# Fitting a nanobody to a ribonuclease P protein

A histidine on a helix of the target has a neighborhood to itself: the starting nanobody meets its side chain with a serine, its backbone with a lysine and an arginine, and its flank with a tyrosine. The target is the protein component of ribonuclease P from an unclassified Bacillota bacterium. All structures and binding effects here, however plausible, are computed predictions rather than measurements.

Target sequence: MKKYETIKEHKKFDYIIHKCPYKKSNSFIIYNKESDFNYPRFGIAVSKKLGNAVTRNRAKRVVRELIHNNKKLFKNNKDYIIIIKKGLLDLSYKELTDELIKTLR

Starting nanobody: EVQLVESGGGLVQPGGSLRLSCAASGRTFDVQKKGWFRQAPGKGRELVASIFLLLDRTYYPDSVEGRFTISRDNAKRMVYLQMNSLRAEDTAVYYCAAERMGEGGGKYYYWGQGTQVTVSS

Predicted structure:
């Protein structure tokens, strides 16, 4: 995931998770909003209740890898916020990929 | 299954402060967001504060940002709205609301009965 593909504006992040539609699974909550960028952008968040800092950082790395390897599932002109749920910790990478595809459908 | 009861409304002078309370009962473990809406006569409901429970992140529209603060006390099952620097245009019925997470992107809001806030000289 490239630096310019990251949503950095905290106010934009808060707007999306409070005002925009979402889809969910046991591993993800995925919000989206239209944007003016001709590529998808991503914000990734995880609750402190998911685990310690090591666990949370690992979960974020897994999601960044999922995004990188599955870029074609995400549309241009969209901002996505992916909130990691505890269910992610119980799944293999292949299972997470399948769940991501189903969630985005 | 979730009941919300607001309190703390009343009459206050411009520039004054007021704290609204919202008591929740019933099962709330699948609630995603809690918030405050207001409705002035002849207008639609307007969100004025919300909190995303999983991340503890807040949102305010520009009209109240810096003046209103949402907070919660999970042990007491309470949500609060601190309103400072009140103006006449803040006069409205204020509603506590809760959104639960629905499958497939569906959302359900639970609403309280409302409490009147009047800002007048």
């Amino acid at each position: 995931m490239k630096k310019y593909e990251t949503i950095k504006e905290h106010k934009k992040f808060d707007y999306i998770i409070h005002k925009c539609p979402y889809k969910k699974s046991n591993s993800f909550i995925i919000y989206n909003k239209e944007s003016d960028f001709n590529y998808p952008r991503f914000g990734i968040a995880v609750s402190k209740k998911l685990g310690n800092a090591v666990t949370r950082n690992r979960a974020k790395r897994v999601v960044r890898e999922l995004i990188h390897n599955n870029k074609k599932l995400f549309k241009n002109n969209k901002d996505y916020i992916i909130i990691i749920k505890k269910g992610l910790l119980d799944l293999s990478y292949k299972e997470l990929t399948d769940e991501l595809i189903k969630t985005l459908r | 299954e979730v009941q919300l009861v607001e309190s703390g409304g009343g009459l206050v002078q411009p520039g004054g402060s007021l704290r609204l309370s919202c008591a929740a009962s019933g099962r709330t473990f699948d609630v995603q967001k809690k918030g405050w809406f207001r409705q002035a006569p002849g207008k639609g409901r307007e969100l004025v504060a919300s909190i995303f429970l999983l991340l503890d992140r807040t949102y305010y529209p520009d009209s109240v940002e810096g003046r209103f603060t949402i907070s919660r006390d999970n042990a007491k099952r309470m949500v609060y709205l601190q309103m400072n620097s009140l103006r006449a245009e803040d006069t409205a019925v204020y509603y506590c609301a809760a959104e639960r997470m629905g499958e497939g992107g569906g959302k359900y809001y639970y609403w309280g009965q409302g409490t009147q806030v009047t800002v007048s000289s």

Numbering runs sequentially along each chain, without an antibody scheme. That histidine is the target's His18. The binder's CDR2 lies against its helix and the neighboring strands, while CDR3 reaches the target's Tyr22 and Lys24. Each step mutates the current lead and is compared with it.

## The loops across the target's strands

Problem: Is Q32L/F52H/M101L worth pursuing for binding?

Solution: Yes, it is predicted to bind better and becomes the current lead. The binder's Gln32 gives up its hydrogen bond to the target's Tyr31, but the new His52 supplies one. Leu101 rests against the target's Tyr22, Lys24 and Ile29, where methionine reached only Lys24. These gains may outweigh the binder's Leu54 losing its hold on target Ser47.

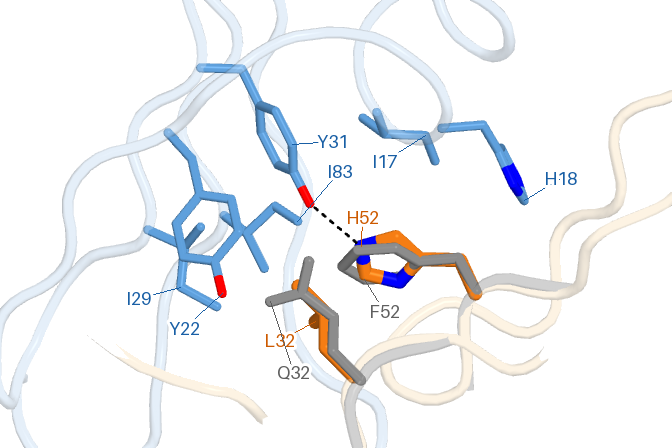
F52H and Q32L near target Ile17, Tyr22 and Tyr31, with old side chains gray, new ones orange and target residues blue. Throughout, dashed lines are the polar contacts of just the one model drawn; the description keeps to bonds found in a majority of the models.

Problem: Should K33P/Y59K be avoided?

Solution: Yes, predicted binding drops sharply, and no reliable complex emerges. The binder's Lys33 donates a hydrogen bond to the target's Ile17 backbone, which proline cannot do. Its Tyr59 covers target Tyr15, His18 and Lys19, so a lysine there would trade a broad ring for a charge near another lysine.

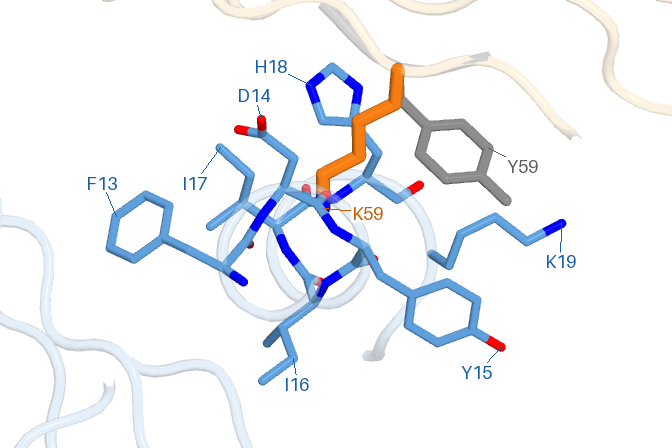
Y59K laid onto the earlier design's pose, beside target Tyr15, His18 and Lys19.

Problem: Is L101F/E103L/G106S likely to gain or lose affinity?

Solution: It is likely to lose affinity. The binder's Phe101 only grazes target Tyr22 and Lys24 and misses Ile29, suggesting that a rigid ring fits less well than leucine. Neither Leu103 nor Ser106 finds a lasting partner.

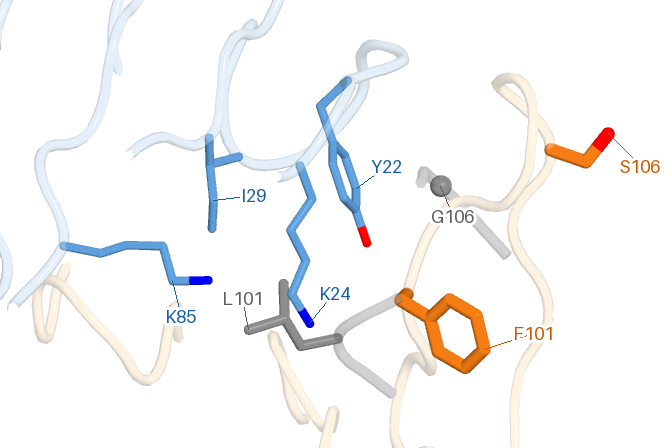
L101F and G106S with target Tyr22, Lys24 and Ile29.

## CDR2 and the helix bearing His18

Problem: Should S50N/D56N/G106A be considered a gain-of-binding variant?

Solution: No, the predicted loss is large. The binder's Ser50 hydrogen-bonds to target His18, whereas the longer asparagine merely leans on it. Positions 56 and 106 lose faint contacts, and Leu54 regains its backbone bond to target Ser47. The missing histidine bond is a plausible cause, though it is not isolated.

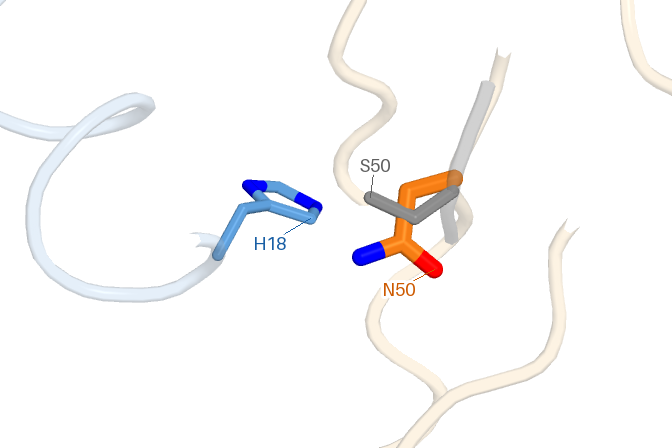
S50N next to target His18.

Problem: What does S50D/Y59I/G105I do to affinity?

Solution: It lowers predicted affinity. The binder's Asp50 keeps the hydrogen bond to target His18, but Ile59 reaches only that histidine, abandoning Tyr15 and Lys19. Binder Lys33 also loses its bond to target Ile17, and Ile105 just brushes the surface. Preserving the bond from position 50 does not appear sufficient.

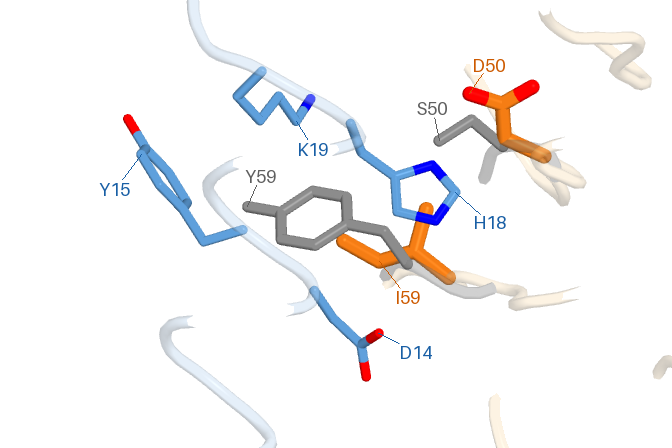
Y59I and S50D with target Tyr15, His18 and Lys19.

Problem: Is L55Y/R57N/G104A worth pursuing?

Solution: No, it is predicted to bind far worse, with no dependable placement on the target. In the current lead, Leu55 nestles among target Phe13, Ala45 and Ile83, where tyrosine may be too large. Binder Arg57 forms a salt bridge with target Asp14 and a hydrogen bond to His10, and asparagine has neither its charge nor its reach.

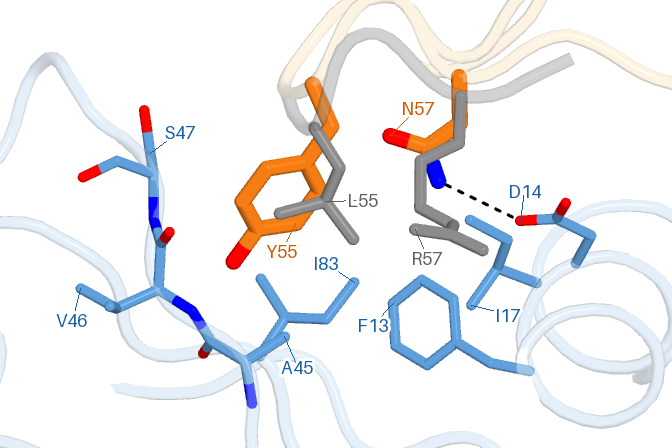
L55Y and R57N with target Phe13, Asp14, Ala45 and Ile83.

Problem: Should S50N/L54F/D56S be avoided?

Solution: Yes, modelled binding falls steeply and the docking becomes uncertain. The binder's Leu54 and Asp56 have only glancing contacts to lose, around target Ser47 and Lys48. Phenylalanine might crowd that edge, but S50N also recurs, so the cause remains open.

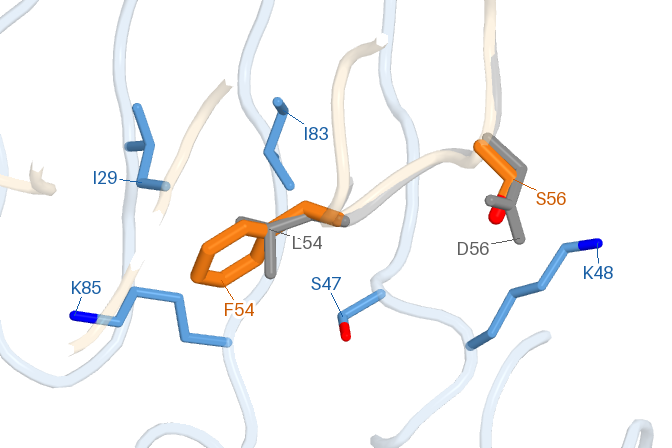
L54F and D56S near target Ser47, Lys48 and Ile83.

Problem: Is T58N/Y59N/G102Q likely to gain or lose affinity?

Solution: It is likely to lose a great deal. Binder Asn59, like isoleucine before it, keeps target His18 but lets go of Tyr15 and Lys19. Gln102 lacks the backbone hydrogen bond that glycine makes to target Tyr22, and position 58 stays peripheral. Closer packing by binder Leu54 does not seem to compensate.

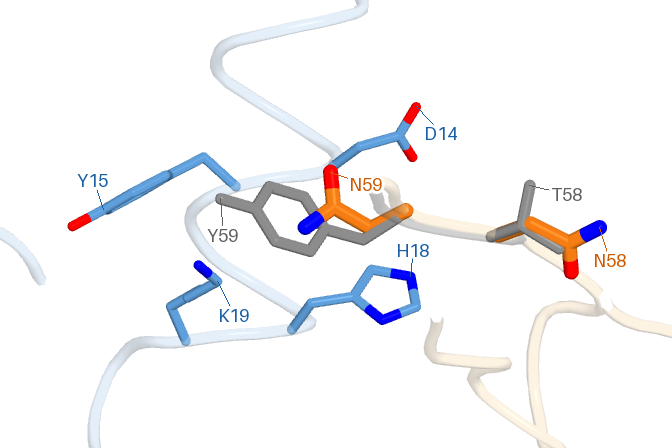
Y59N and T58N with target Asp14, Tyr15, His18 and Lys19.

## CDR3 and the Tyr22 strand

Problem: Should R100K/G104R be considered a gain-of-binding variant?

Solution: Yes, it is predicted to gain binding and becomes the current lead. Binder Arg104 lies along target Lys23 despite their like charges, and Glu103 gains a backbone-to-backbone hydrogen bond with target Lys24. Position 100 still only skims target Tyr22. A closer fit to the strand may offset both the repulsion and binder Arg57's lost bond to target His10.

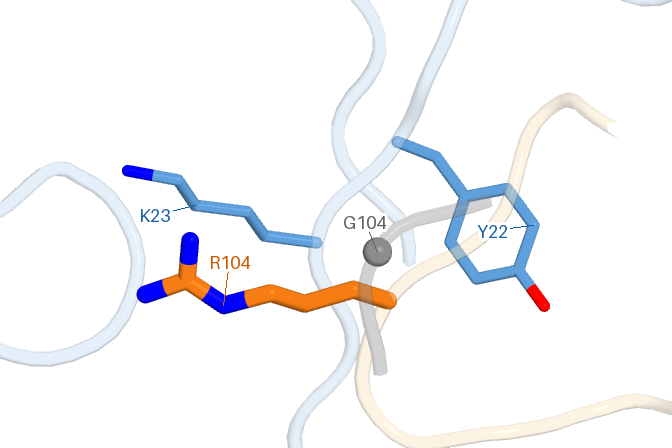
G104R beside target Tyr22 and Lys23.

Problem: What does F29D/D30N/G102K do to affinity?

Solution: It raises predicted affinity, and these mutations carry forward too. Binder positions 29 and 30 stay clear of the target, while Lys102 keeps glycine's backbone bond to target Tyr22, so the direct contacts don't explain the gain. Elsewhere, binder Leu54 settles against target Ser47 and Ile83, and Arg57 recovers target His10, although Lys33 loses its bond to target Ile17.

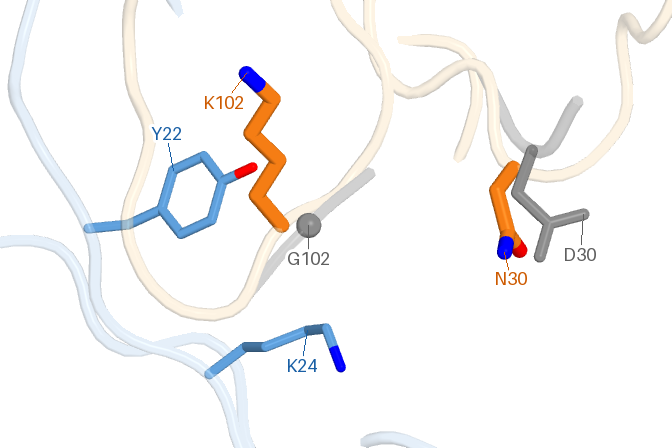
G102K and D30N, with target Tyr22 and Lys24.

## CDR2 between helix and sheet

Problem: Is I51Y/H52F worth pursuing?

Solution: No, it is predicted to bind worse. The restored Phe52 touches more of the target but cannot hydrogen-bond to its Tyr31, and Tyr51 remains marginal. Binder Leu54 leaves target Ser47 and Ile83 for Lys48, which also gains a salt bridge from binder Asp56. The result suggests that the Tyr31 bond is worth more than extra packing, although Tyr51 could share the blame.

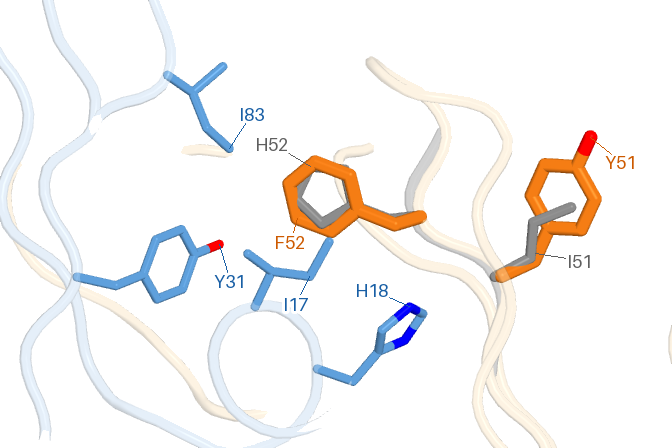
H52F and I51Y with target Ile17, His18, Tyr31 and Ile83.

Problem: Should K33L/H52M be avoided?

Solution: Yes, expected binding drops heavily, and the binder finds no convincing position. Its Lys33 bonds to the target's His18 backbone and its His52 to target Tyr31. Hydrophobic replacements are poorly equipped for either job.

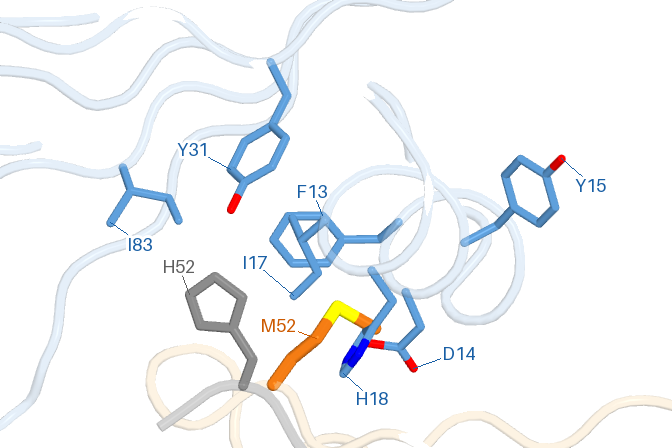
H52M laid onto the earlier design's pose, near target Ile17 and Tyr31.

Problem: Is L55I/L101I/G105L likely to gain or lose affinity?

Solution: A large loss is likely. Binder Ile55 keeps leucine's partners and adds target Ile17. CDR3 fares less well: Ile101 retains only target Lys24, Leu105 lacks glycine's backbone bond to target Tyr22, and Glu99 stops leaning on that ring. The damage may therefore lie along the strand, though CDR2 also loses contacts with target Phe13 and Ser47.

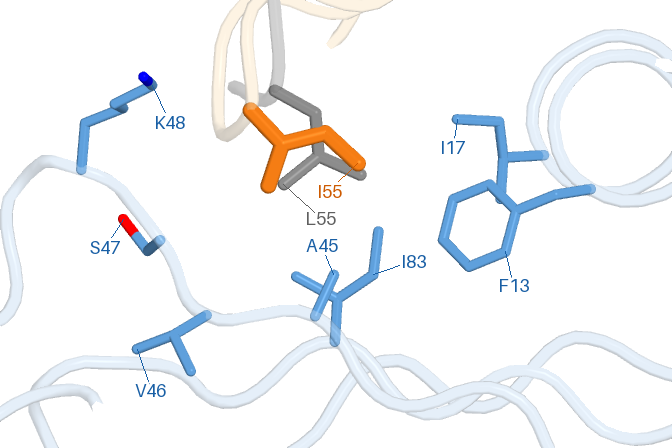
L55I among target Phe13, Ile17, Ala45 and Ile83.

Problem: Should I51Y/R57P/K102R be considered a gain-of-binding variant?

Solution: No, it is predicted to lose much of its binding. Binder Pro57 keeps the backbone bond to target His18 and still touches Ile17, but forfeits His10, Phe13 and the Asp14 salt bridge. Contacts at binder positions 51 and 102 are unchanged, making the missing arginine the likeliest cause.

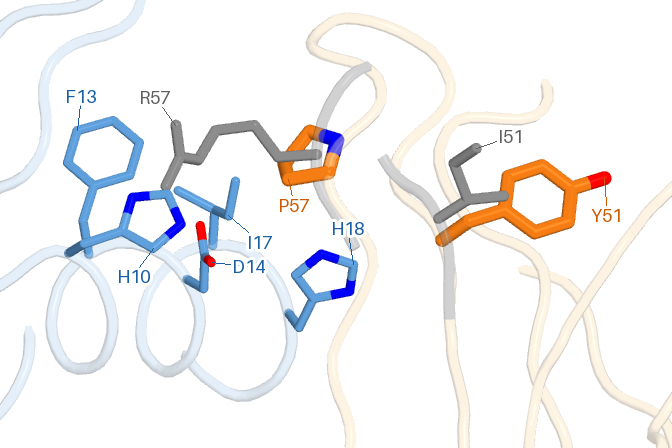
R57P and I51Y with target His10, Phe13, Asp14 and His18.

Problem: What does L55G/T58K/G105E do to affinity?

Solution: It greatly lowers predicted affinity. Binder Gly55 has no side chain to fill the patch formed by target Phe13, Ala45 and Ile83. Glu105 loses the backbone bond to target Tyr22, and Lys58 remains on the fringe. With anchors gone from both loops, either loss could matter.

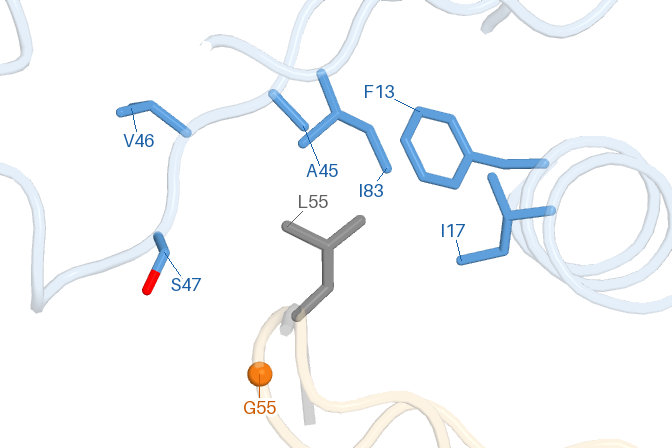
L55G facing target Phe13, Ala45 and Ile83.

Problem: Is R57M/R104Q worth pursuing?

Solution: No, it is predicted to bind much worse. Binder Met57 preserves packing against target Phe13 and Ile17, but loses the polar links to His10 and Asp14. Gln104 removes the repulsion with target Lys23, yet also drops a hydrogen bond to the backbone of the target's Arg105. Hydrophobic length alone seems a poor substitute for these arginines.

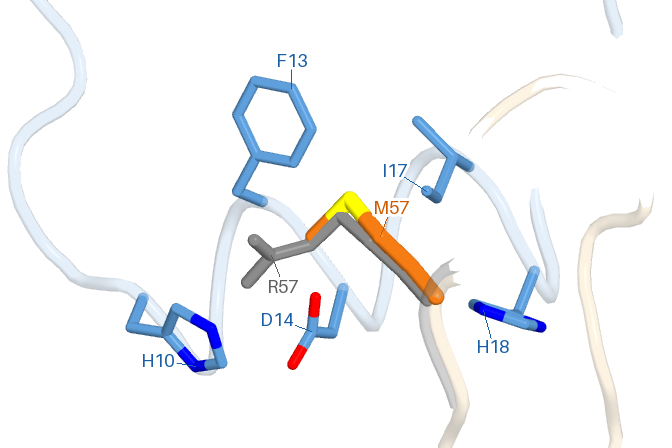
R57M with target His10, Phe13, Asp14 and Ile17.

Problem: Should S50H/L55W/Y59S be avoided?

Solution: Yes, predicted binding falls sharply, leaving no trustworthy structure to inspect. Histidine and tryptophan add bulk where the binder's serine and leucine already fit, while Ser59 removes the ring covering target Tyr15, His18 and Lys19. Both crowding and lost coverage are possible.

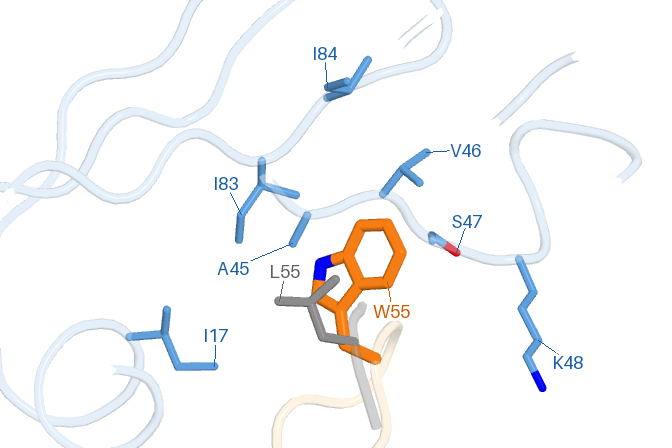
L55W laid onto the earlier design's pose, near target Ile17, Ala45 and Ile83.

## The whole interface

The best design combines Q32L/F52H/M101L, R100K/G104R and F29D/D30N/G102K. It is predicted to bind far better than the start, with a confidently modelled interface.

Its sequence: EVQLVESGGGLVQPGGSLRLSCAASGRTDNVLKKGWFRQAPGKGRELVASIHLLLDRTYYPDSVEGRFTISRDNAKRMVYLQMNSLRAEDTAVYYCAAEKLKERGGKYYYWGQGTQVTVSS

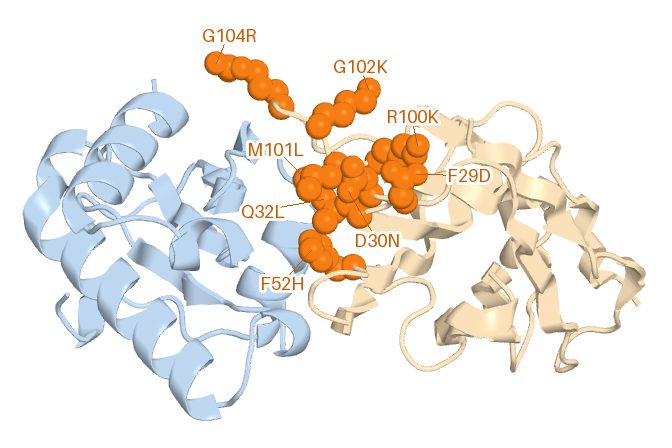
The final complex, with the target pale blue, the binder pale orange and side chains that differ from the start as orange spheres.

Because the mutations come in groups, individual preferences are inferences. Along the target's helix, the predictions favor a small polar Ser50 facing His18, Lys33 bonding to the backbone, and an aromatic Tyr59 spanning Tyr15, His18 and Lys19. Binder Arg57 offers both length for packing and a positive tip for target Asp14, while framework Glu65 pairs with target Lys11.

On the sheet, they favor a medium-sized hydrophobe, binder Leu55, against target Phe13, Ala45 and Ile83, with a polar His52 to meet target Tyr31. Around target Tyr22, they favor leucines at binder positions 32 and 101, and a CDR3 whose backbone bonds to the strand through Lys102, Glu103 and Gly105. Binder Arg104 is accommodated even beside a lysine.

The predictions argue against enlarging binder Ser50, putting an aromatic ring or glycine at 55, removing the charge at 33 or 57, stripping the ring from 59, or swapping Leu101 or Gly105 for side chains that loosen CDR3's fit along the strand.